Scientist: One residue stands out in this binding site: a lone aspartate, the only acidic side chain in a patch of prolines, leucines, isoleucines and arginines. It belongs to a PAS domain-containing protein from Rhodospirillales, and a 94-residue minibinder is docked against it. The structures and the binding changes we discuss are all a computer model's estimates; nothing here is measured in a lab.

Target sequence: MSALGMQSSILVGGFQYWDSRRKGRQFPARGDLDPLIDIPRLVPHIILIDVRHDPLDFRFRLIGSAVRRNLARDYVGHWFSEFPNYSASSNIWPRHCAVAESGRPMLQRPTYVGPNKDFIYVENILLPLSVDNPGWSMQMMFLEFISKRH

Starting binder: MEELEEAVEFIRDFLKTAREFYRAEIVDPEDQFRRFIRRLREILEGYPDEFKEMLRRVERRFLRNRGDFEDFLEILERLLERFEEALERERRRR

Structure prediction before any mutation:
Amino acid sequence: MSALGMQSSILVGGFQYWDSRRKGRQFPARGDLDPLIDIPRLVPHIILIDVRHDPLDFRFRLIGSAVRRNLARDYVGHWFSEFPNYSASSNIWPRHCAVAESGRPMLQRPTYVGPNKDFIYVENILLPLSVDNPGWSMQMMFLEFISKRH
Amino acid sequence: MEELEEAVEFIRDFLKTAREFYRAEIVDPEDQFRRFIRRLREILEGYPDEFKEMLRRVERRFLRNRGDFEDFLEILERLLERFEEALERERRRR
């Protein structure tokens, strides 16, 4: 288990992949990652997020199939500021800001909101990435839906 | 037979998410195809050379024709079908 306290093998695998691509830097560039080739079994569990730094906002770029089918709606292409549950008034927004500002991974366990009655919360690891586009960065999330204990 | 099963799983897993991934990401289809074929040949390292040679021919044709992502995915669907048929033949011999 990492120092972050991750319990999910999906998150551990995702963090280890991200960490292996850092090559001594604080975080890897998006171009250092090739998830479909390197970690195809984990790709369904990924969310990619564009970060625009000025003004700060976050846009859903890609939502893996295992994640998408358990969300209340299709968020791809939409900004966090468009939705009350992701906007600056939410408890989600400060966590994404903290990763953008610190450049350090963050483990989260938000309450589950979605159609599947079996799930109670989500465990996710939020990982910063650089991009070759001034004023922008990216965040990669590995995510597992956690069900009620038997 | 383990190698063939692993190759089938690799192609299946890739195909499940590839369209959505490539819609969201700008990637070079020729570079991605080369990486995909290299990985597949690595999976099949201990398997008969006929599949590895077929993969080399498929790769050369794709690159010569400057294939796009739709061409890439069509090739993978055909490869999957051929590998699944080969796997079924191996299972019947058992």

Scientist: Where does that aspartate sit, and what does the starting binder do around it?

Colleague: It is the target's Asp34, in a loop. Binder Arg35, on helix 2, forms a salt bridge with it, and Gln32 hydrogen-bonds to it. Helix 1 of the binder covers the greasy part of the site: Phe10, Phe14 and Phe21 lie against target residues such as Leu36, Ile37 and Pro40.

Scientist: Start with helix 2, then. Label the R35E + R39Q mutant as gain, loss or neutral for predicted binding.

Colleague: Loss, and a large one in the predictions. In the starting design, Arg35 pairs with target Asp34 while Arg39 rests against Ile37. With Glu35 and Gln39, the model no longer finds a binding pose it trusts. A likely reason is that Glu35 puts a negative charge beside the negative Asp34, though the two mutations aren't separated. The starting design remains the one to beat.

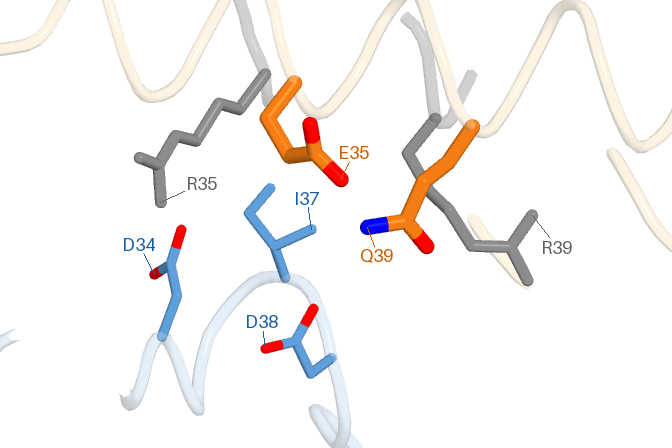
Close-up of R35E + R39Q, with the old side chains in gray, the new ones in orange and target residues Asp34, Ile37 and Asp38 in blue. Each close-up shows one of several predicted models, with close polar atoms joined by dashes; the text counts only contacts that most of the models share.

Scientist: Now helix 1 and the loop after it. Is the K16E + I26L mutant predicted to be a stronger binder?

Colleague: Yes, much stronger by prediction, so both mutations carry forward. Lys16 and Ile26 have no steady contact with the target. Glu16 sits against Pro44 and Ser65 and hydrogen-bonds to Ser65. Leu26 reaches Leu48, Arg61 and Leu62, and its backbone hydrogen-bonds to Arg30. Phe21 also picks up Val43 and Leu48, while Glu25 loses its salt bridges with Arg30 and Arg61. My inference is that the new polar and greasy contacts outweigh those lost bridges, but the pair can't be split.

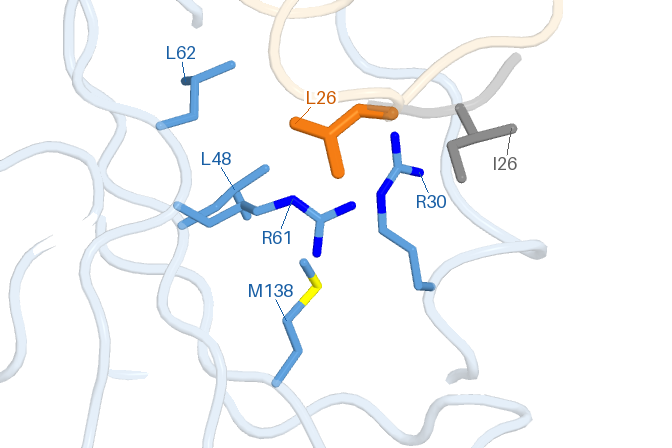
Close-up of I26L, showing target residues Arg30, Leu48, Arg61, Leu62 and Met138.

Scientist: Next, E16Q + F21R. Does this mutant still hold onto the target as well as the best design so far, in the predictions?

Colleague: No, it is expected to hold on far less well. Phe21 is in the middle of helix 1, buried among target Pro35, Leu36, Val43, Leu48 and Leu62. Glu16 has its hydrogen bond to Ser65. After the change, no reliable pose remains for either residue. A charged arginine probably suits that greasy pocket badly, although E16Q could contribute. Neither mutation is kept.

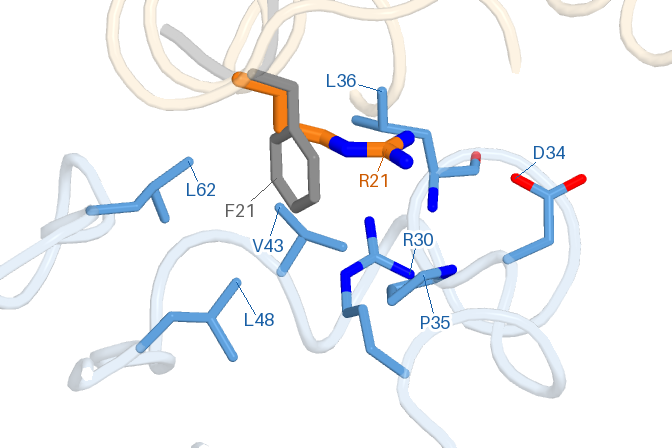
Close-up of F21R, the variant laid onto the earlier design's pose, with target residues Arg30, Asp34, Pro35, Leu36, Val43, Leu48 and Leu62.

Scientist: What if position 21 stays greasy? Label D13I + F21I as gain, loss or neutral.

Colleague: Loss, again predicted to be large. Ile21 still touches Leu36 and Leu62 but gives up Pro35, Val43 and Leu48. Ile13 keeps Pro40 and loses Arg41, which Asp13 reaches in the best design so far. Nearby, Phe14 comes away from Ile37, Glu16 from Pro44 and Ala18 from Leu36. Isoleucine is smaller than phenylalanine and has no ring, so it probably fills the pocket less well. D13I may share the blame, and the best design so far is unchanged.

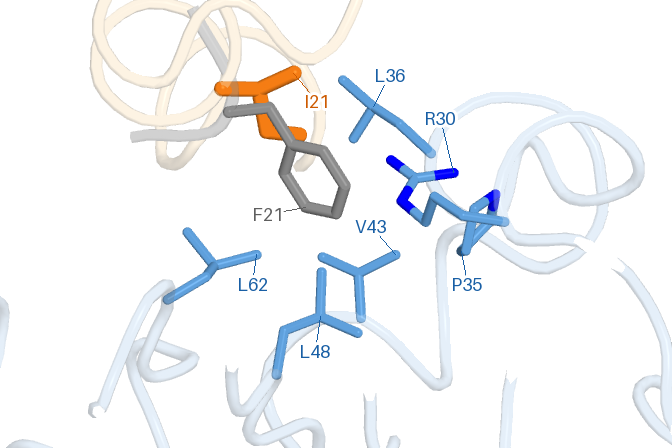
Close-up of F21I, showing target residues Arg30, Pro35, Leu36, Val43, Leu48 and Leu62.

Scientist: Is the E16L + E25R mutant a stronger binder in the predictions?

Colleague: No, it is predicted to bind about as well, so it isn't adopted. Leu16 loses the hydrogen bond to Ser65 and only grazes Pro44, as a side chain with no polar group might. In the loop, Glu25 has little contact with Arg61, whereas Arg25 makes a backbone hydrogen bond to it. The loss and the gain may offset each other.

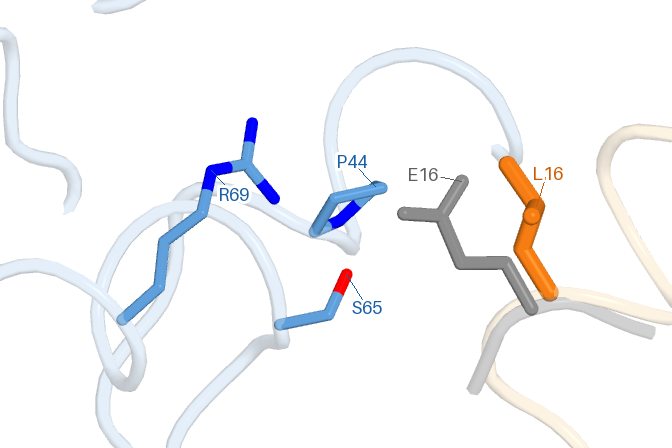
Close-up of E16L, showing target residues Pro44, Ser65 and Arg69.

Scientist: Helix 1 also has two small alanines facing the target. Does A18M + A24L still hold on as well as before, by prediction?

Colleague: No, much less well. Ala18 touches Leu36, and Ala24, at the end of the helix, lies on Arg61 and hydrogen-bonds to it through its backbone. With Met18 and Leu24 the model has no dependable pose. The larger side chains may simply not fit in so close, but we can't tell which one does the harm. Both alanines stay.

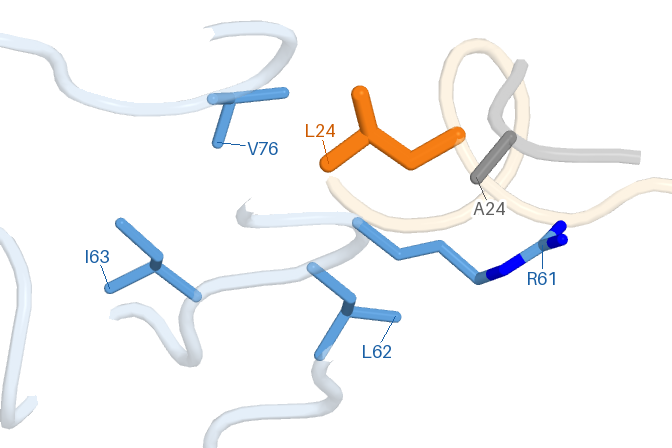
Close-up of A24L, showing target residues Arg61, Leu62, Ile63 and Val76.

Scientist: Label F14R + E16L: gain, loss or neutral for predicted binding?

Colleague: Loss, and a large one. Phe14 rests on target Leu36 and Ile37, and Glu16 holds Ser65; in the mutant, neither position can be placed with confidence. E16L also appears in the roughly neutral E16L + E25R mutant, so suspicion falls on F14R. A charged side chain is a poor match for two greasy ones. The best design so far keeps Phe14 and Glu16.

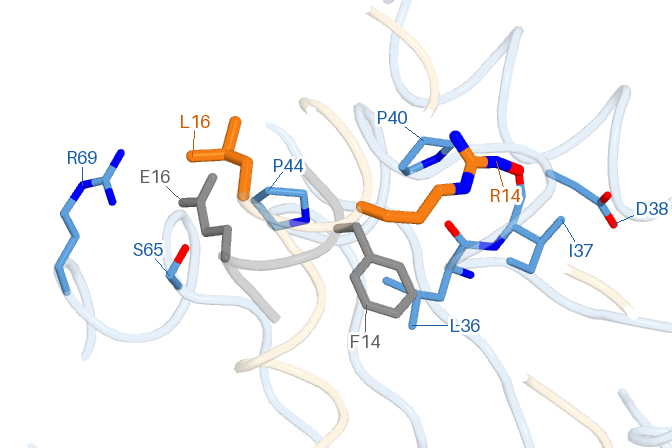
Close-up of F14R + E16L, showing target residues Leu36, Ile37, Asp38, Pro40, Pro44, Ser65 and Arg69.

Scientist: Is E9W + A24W predicted to be a stronger binder?

Colleague: No, it's a far weaker one in the model. Glu9, early in helix 1, forms a salt bridge with Arg41, which tryptophan has no charge to replace. Ala24 is the same close-lying residue as before, and tryptophan is much bulkier. The binding pose becomes unreliable, and either mutation could be responsible. Nothing carries forward.

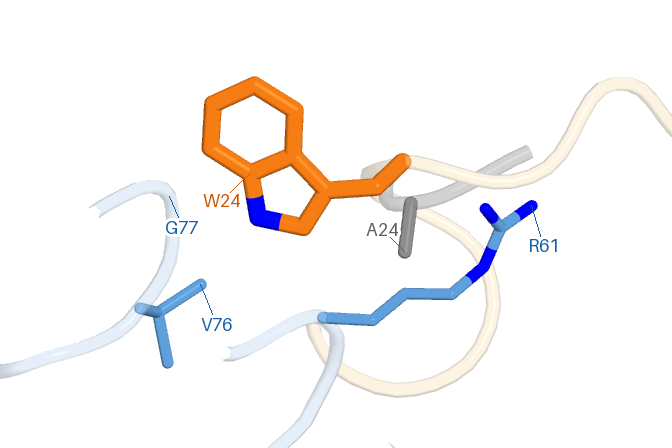
Close-up of A24W, showing target residues Arg61, Val76 and Gly77.

Scientist: A18V + Q32Y enlarges one residue on each of the first two helices. Does it hold onto the target as well as before?

Colleague: No, the prediction is somewhat worse, though not a collapse. Val18 keeps its contact with Leu36. Tyr32 keeps the hydrogen bond to Asp34 and adds contacts with Asp34, Leu36 and Ile37. Elsewhere, Phe21 and Leu26 both lose Leu48, and Leu26 loses its backbone hydrogen bond to Arg30. The mutated positions look fine locally, so the contacts don't settle why the pair falls behind. It is set aside.

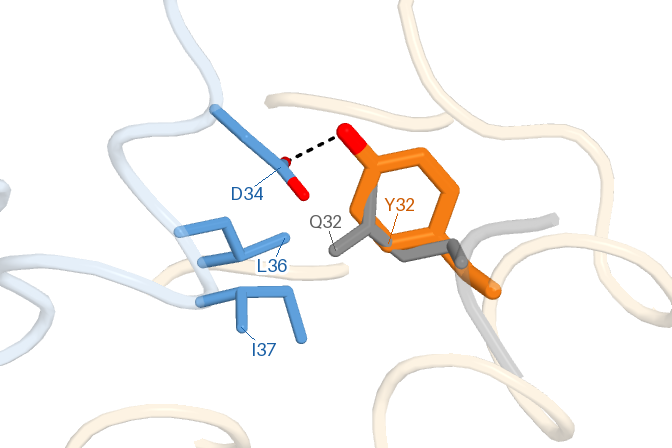
Close-up of Q32Y, showing target residues Asp34, Leu36 and Ile37.

Scientist: Label T17S + E25G as gain, loss or neutral.

Colleague: Gain, a clear one by prediction, and this mutant becomes the best design so far. Ser17 still sits against Val43 on helix 1, and Gly25 makes the same slight contact with Arg61 that Glu25 made. Gln32 gains Leu36, but Ala24 loses Arg61, and Leu26 loses both Leu48 and its backbone hydrogen bond to Arg30. These contacts don't explain the improvement, and neither mutation can claim it.

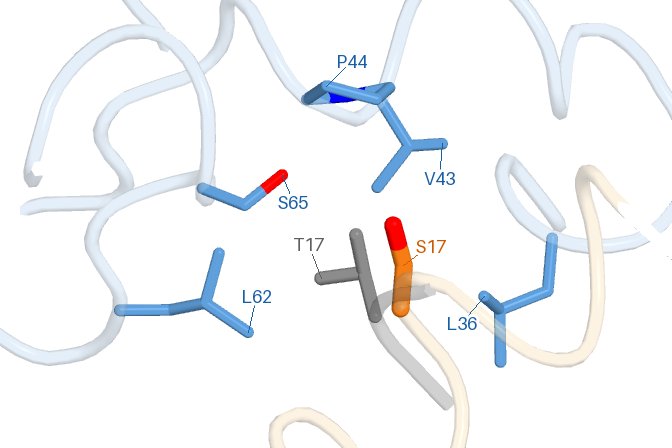
Close-up of T17S, showing target residues Leu36, Val43, Pro44, Leu62 and Ser65.

Scientist: Is the E9D + F21R mutant a stronger binder, as predicted?

Colleague: No, it's much weaker in the predictions. Phe21 still fills the pocket formed by Pro35, Leu36, Val43, Leu48 and Leu62, and Glu9 still pairs with Arg41. The mutant has no credible pose. F21R has now failed with two different partners, which strengthens the inference that a charge doesn't belong there. The best design so far stands.

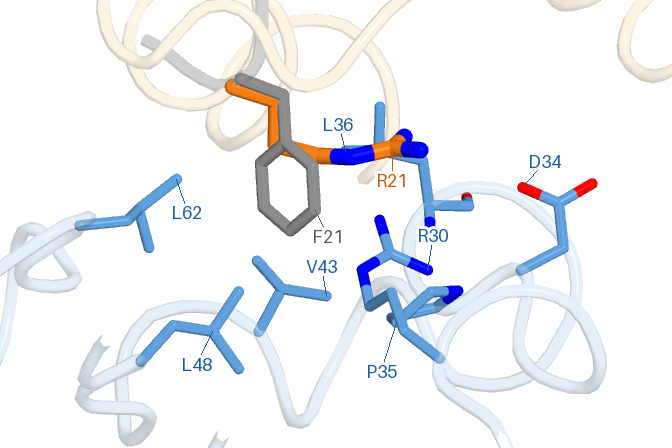
Close-up of F21R, the variant laid onto the earlier design's pose, with target residues Arg30, Asp34, Pro35, Leu36, Val43, Leu48 and Leu62.

Scientist: Does E9Q + L26Q hold on as well as before?

Colleague: Yes, just as well by prediction, though not better, so it isn't carried forward. Gln9 has no charge, and only a faint contact with Arg41 remains. Gln26 hydrogen-bonds to Arg30 and touches Leu48 and Arg61, but gives up Leu62. Ala24 gains Arg61 and Leu62, while Phe21 loses Pro35 and Leu48. The gains and losses may roughly balance.

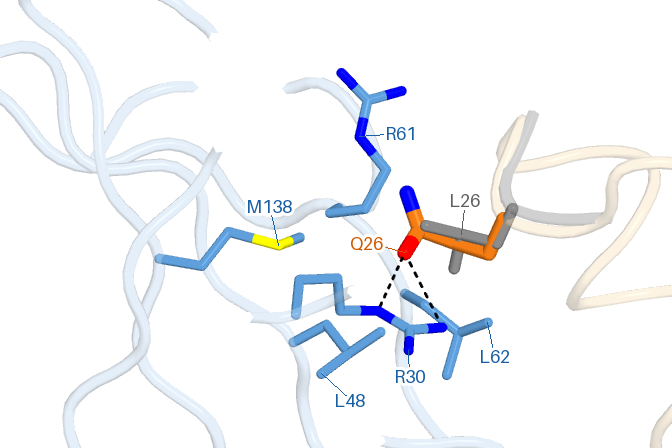
Close-up of L26Q, showing target residues Arg30, Leu48, Arg61, Leu62 and Met138.

Scientist: Label E9D + F10I as gain, loss or neutral.

Colleague: Loss, of moderate size in the predictions. Asp9 keeps the salt bridge with Arg41. Phe10, one position along, lies on Ile37 and Pro40, whereas Ile10 only brushes Pro40. Leu26 regains its backbone hydrogen bond to Arg30, but Ala18 and Gln32 both lose Leu36. Because the salt bridge survives, the smaller, ringless Ile10 is the likelier culprit. The best design so far keeps Glu9 and Phe10.

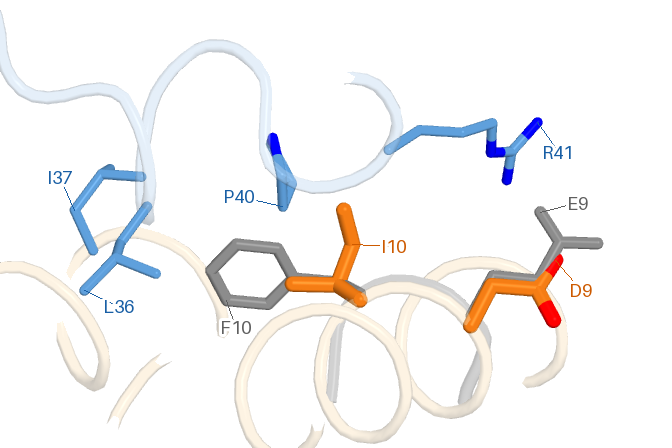
Close-up of F10I + E9D, showing target residues Leu36, Ile37, Pro40 and Arg41.

Scientist: Is V27I + M54F predicted to be a stronger binder?

Colleague: No, it is expected to bind about as well, and it isn't adopted. In the loop, Ile27 settles on Leu36, which Val27 only grazes; the extra bulk probably helps it reach. Position 54, on helix 3, has no steady target contact before or after. Meanwhile Ala18 loses Leu36, and Phe21 loses Pro35 and Leu48, so the added contact brings no predicted benefit overall.

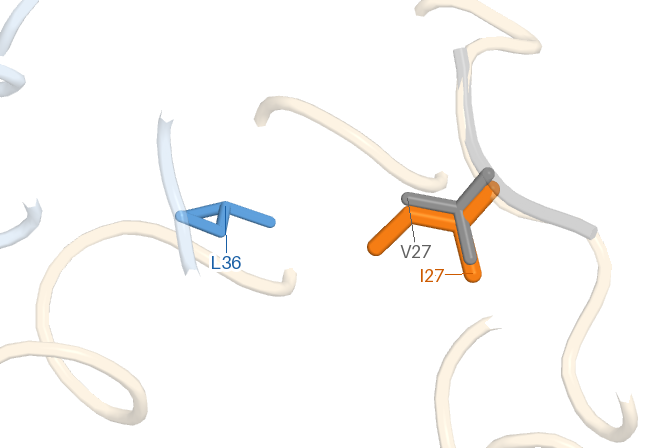
Close-up of V27I, showing target residue Leu36.

Scientist: And F21W + L76A: does it still hold on as well as before?

Colleague: Yes, and better by prediction, so it replaces the best design so far. Trp21 keeps all five of Phe21's partners: Pro35, Leu36, Val43, Leu48 and Leu62. Position 76, on helix 4, has no steady target contact either way. Leu26 regains Leu48 but loses Arg61, and Ala18 and Gln32 lose Leu36. Tryptophan's larger aromatic surface may suit the pocket, but L76A could also contribute.

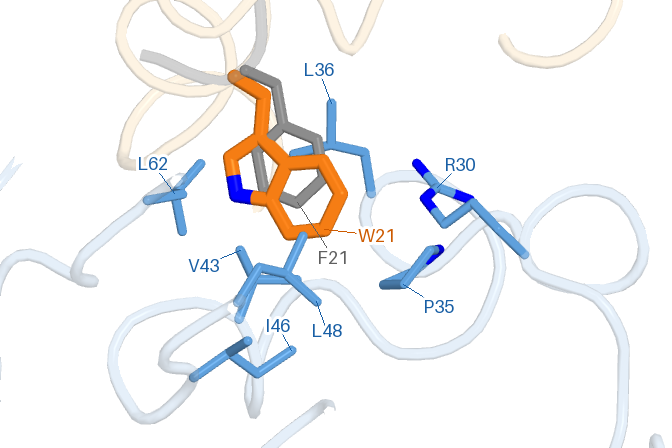
Close-up of F21W, showing target residues Arg30, Pro35, Leu36, Val43, Ile46, Leu48 and Leu62.

Scientist: So which design comes out on top?

Colleague: That last one. It carries K16E, I26L, T17S, E25G, F21W and L76A, and is predicted to bind far better than the starting design.

Final binder: MEELEEAVEFIRDFLESAREWYRAGLVDPEDQFRRFIRRLREILEGYPDEFKEMLRRVERRFLRNRGDFEDFLEIAERLLERFEEALERERRRR

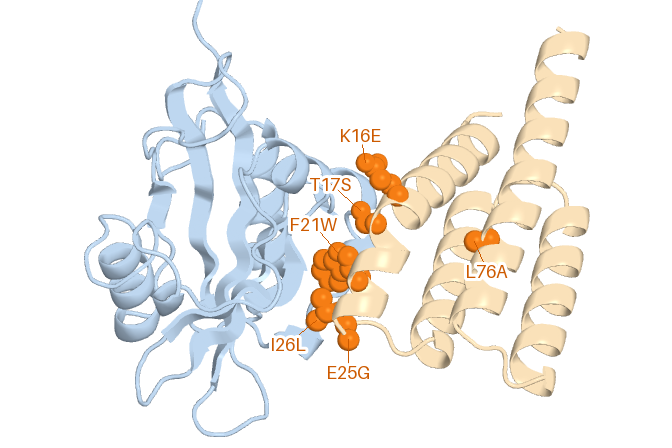
The whole final complex, with the target in pale blue, the binder in pale orange and the side chains that differ from the start as orange spheres.

Scientist: What does this target want from a binder?

Colleague: The predictions favor aromatic side chains on helix 1 over the greasy patch. Position 21 matters most clearly: arginine and isoleucine there both come with large predicted losses, while tryptophan comes with a gain. Phe10 and Phe14 cover Ile37 and its neighbors, and replacing either goes with a loss.

Scientist: And the charges?

Colleague: Acidic residues suit the target's arginines: Glu9 and Asp13 face Arg41, and Glu20 faces Arg68. Glu9 is not strictly needed, since glutamine there is roughly neutral in its pair. Arg35 is the basic partner for Asp34, and reversing its charge is best avoided. Glu16 bonds to Ser65, yet leucine is tolerated there in one pair.

Scientist: What about the tight spots?

Colleague: Keep position 24 small, because leucine and tryptophan both appear in large predicted losses. Position 18 looks similar, with less certainty. Position 26 accepts leucine or glutamine. Above all, avoid putting a charge into the greasy patch. Most of these mutations were made in pairs, so the lessons are leads to test one at a time, and real binding remains unknown.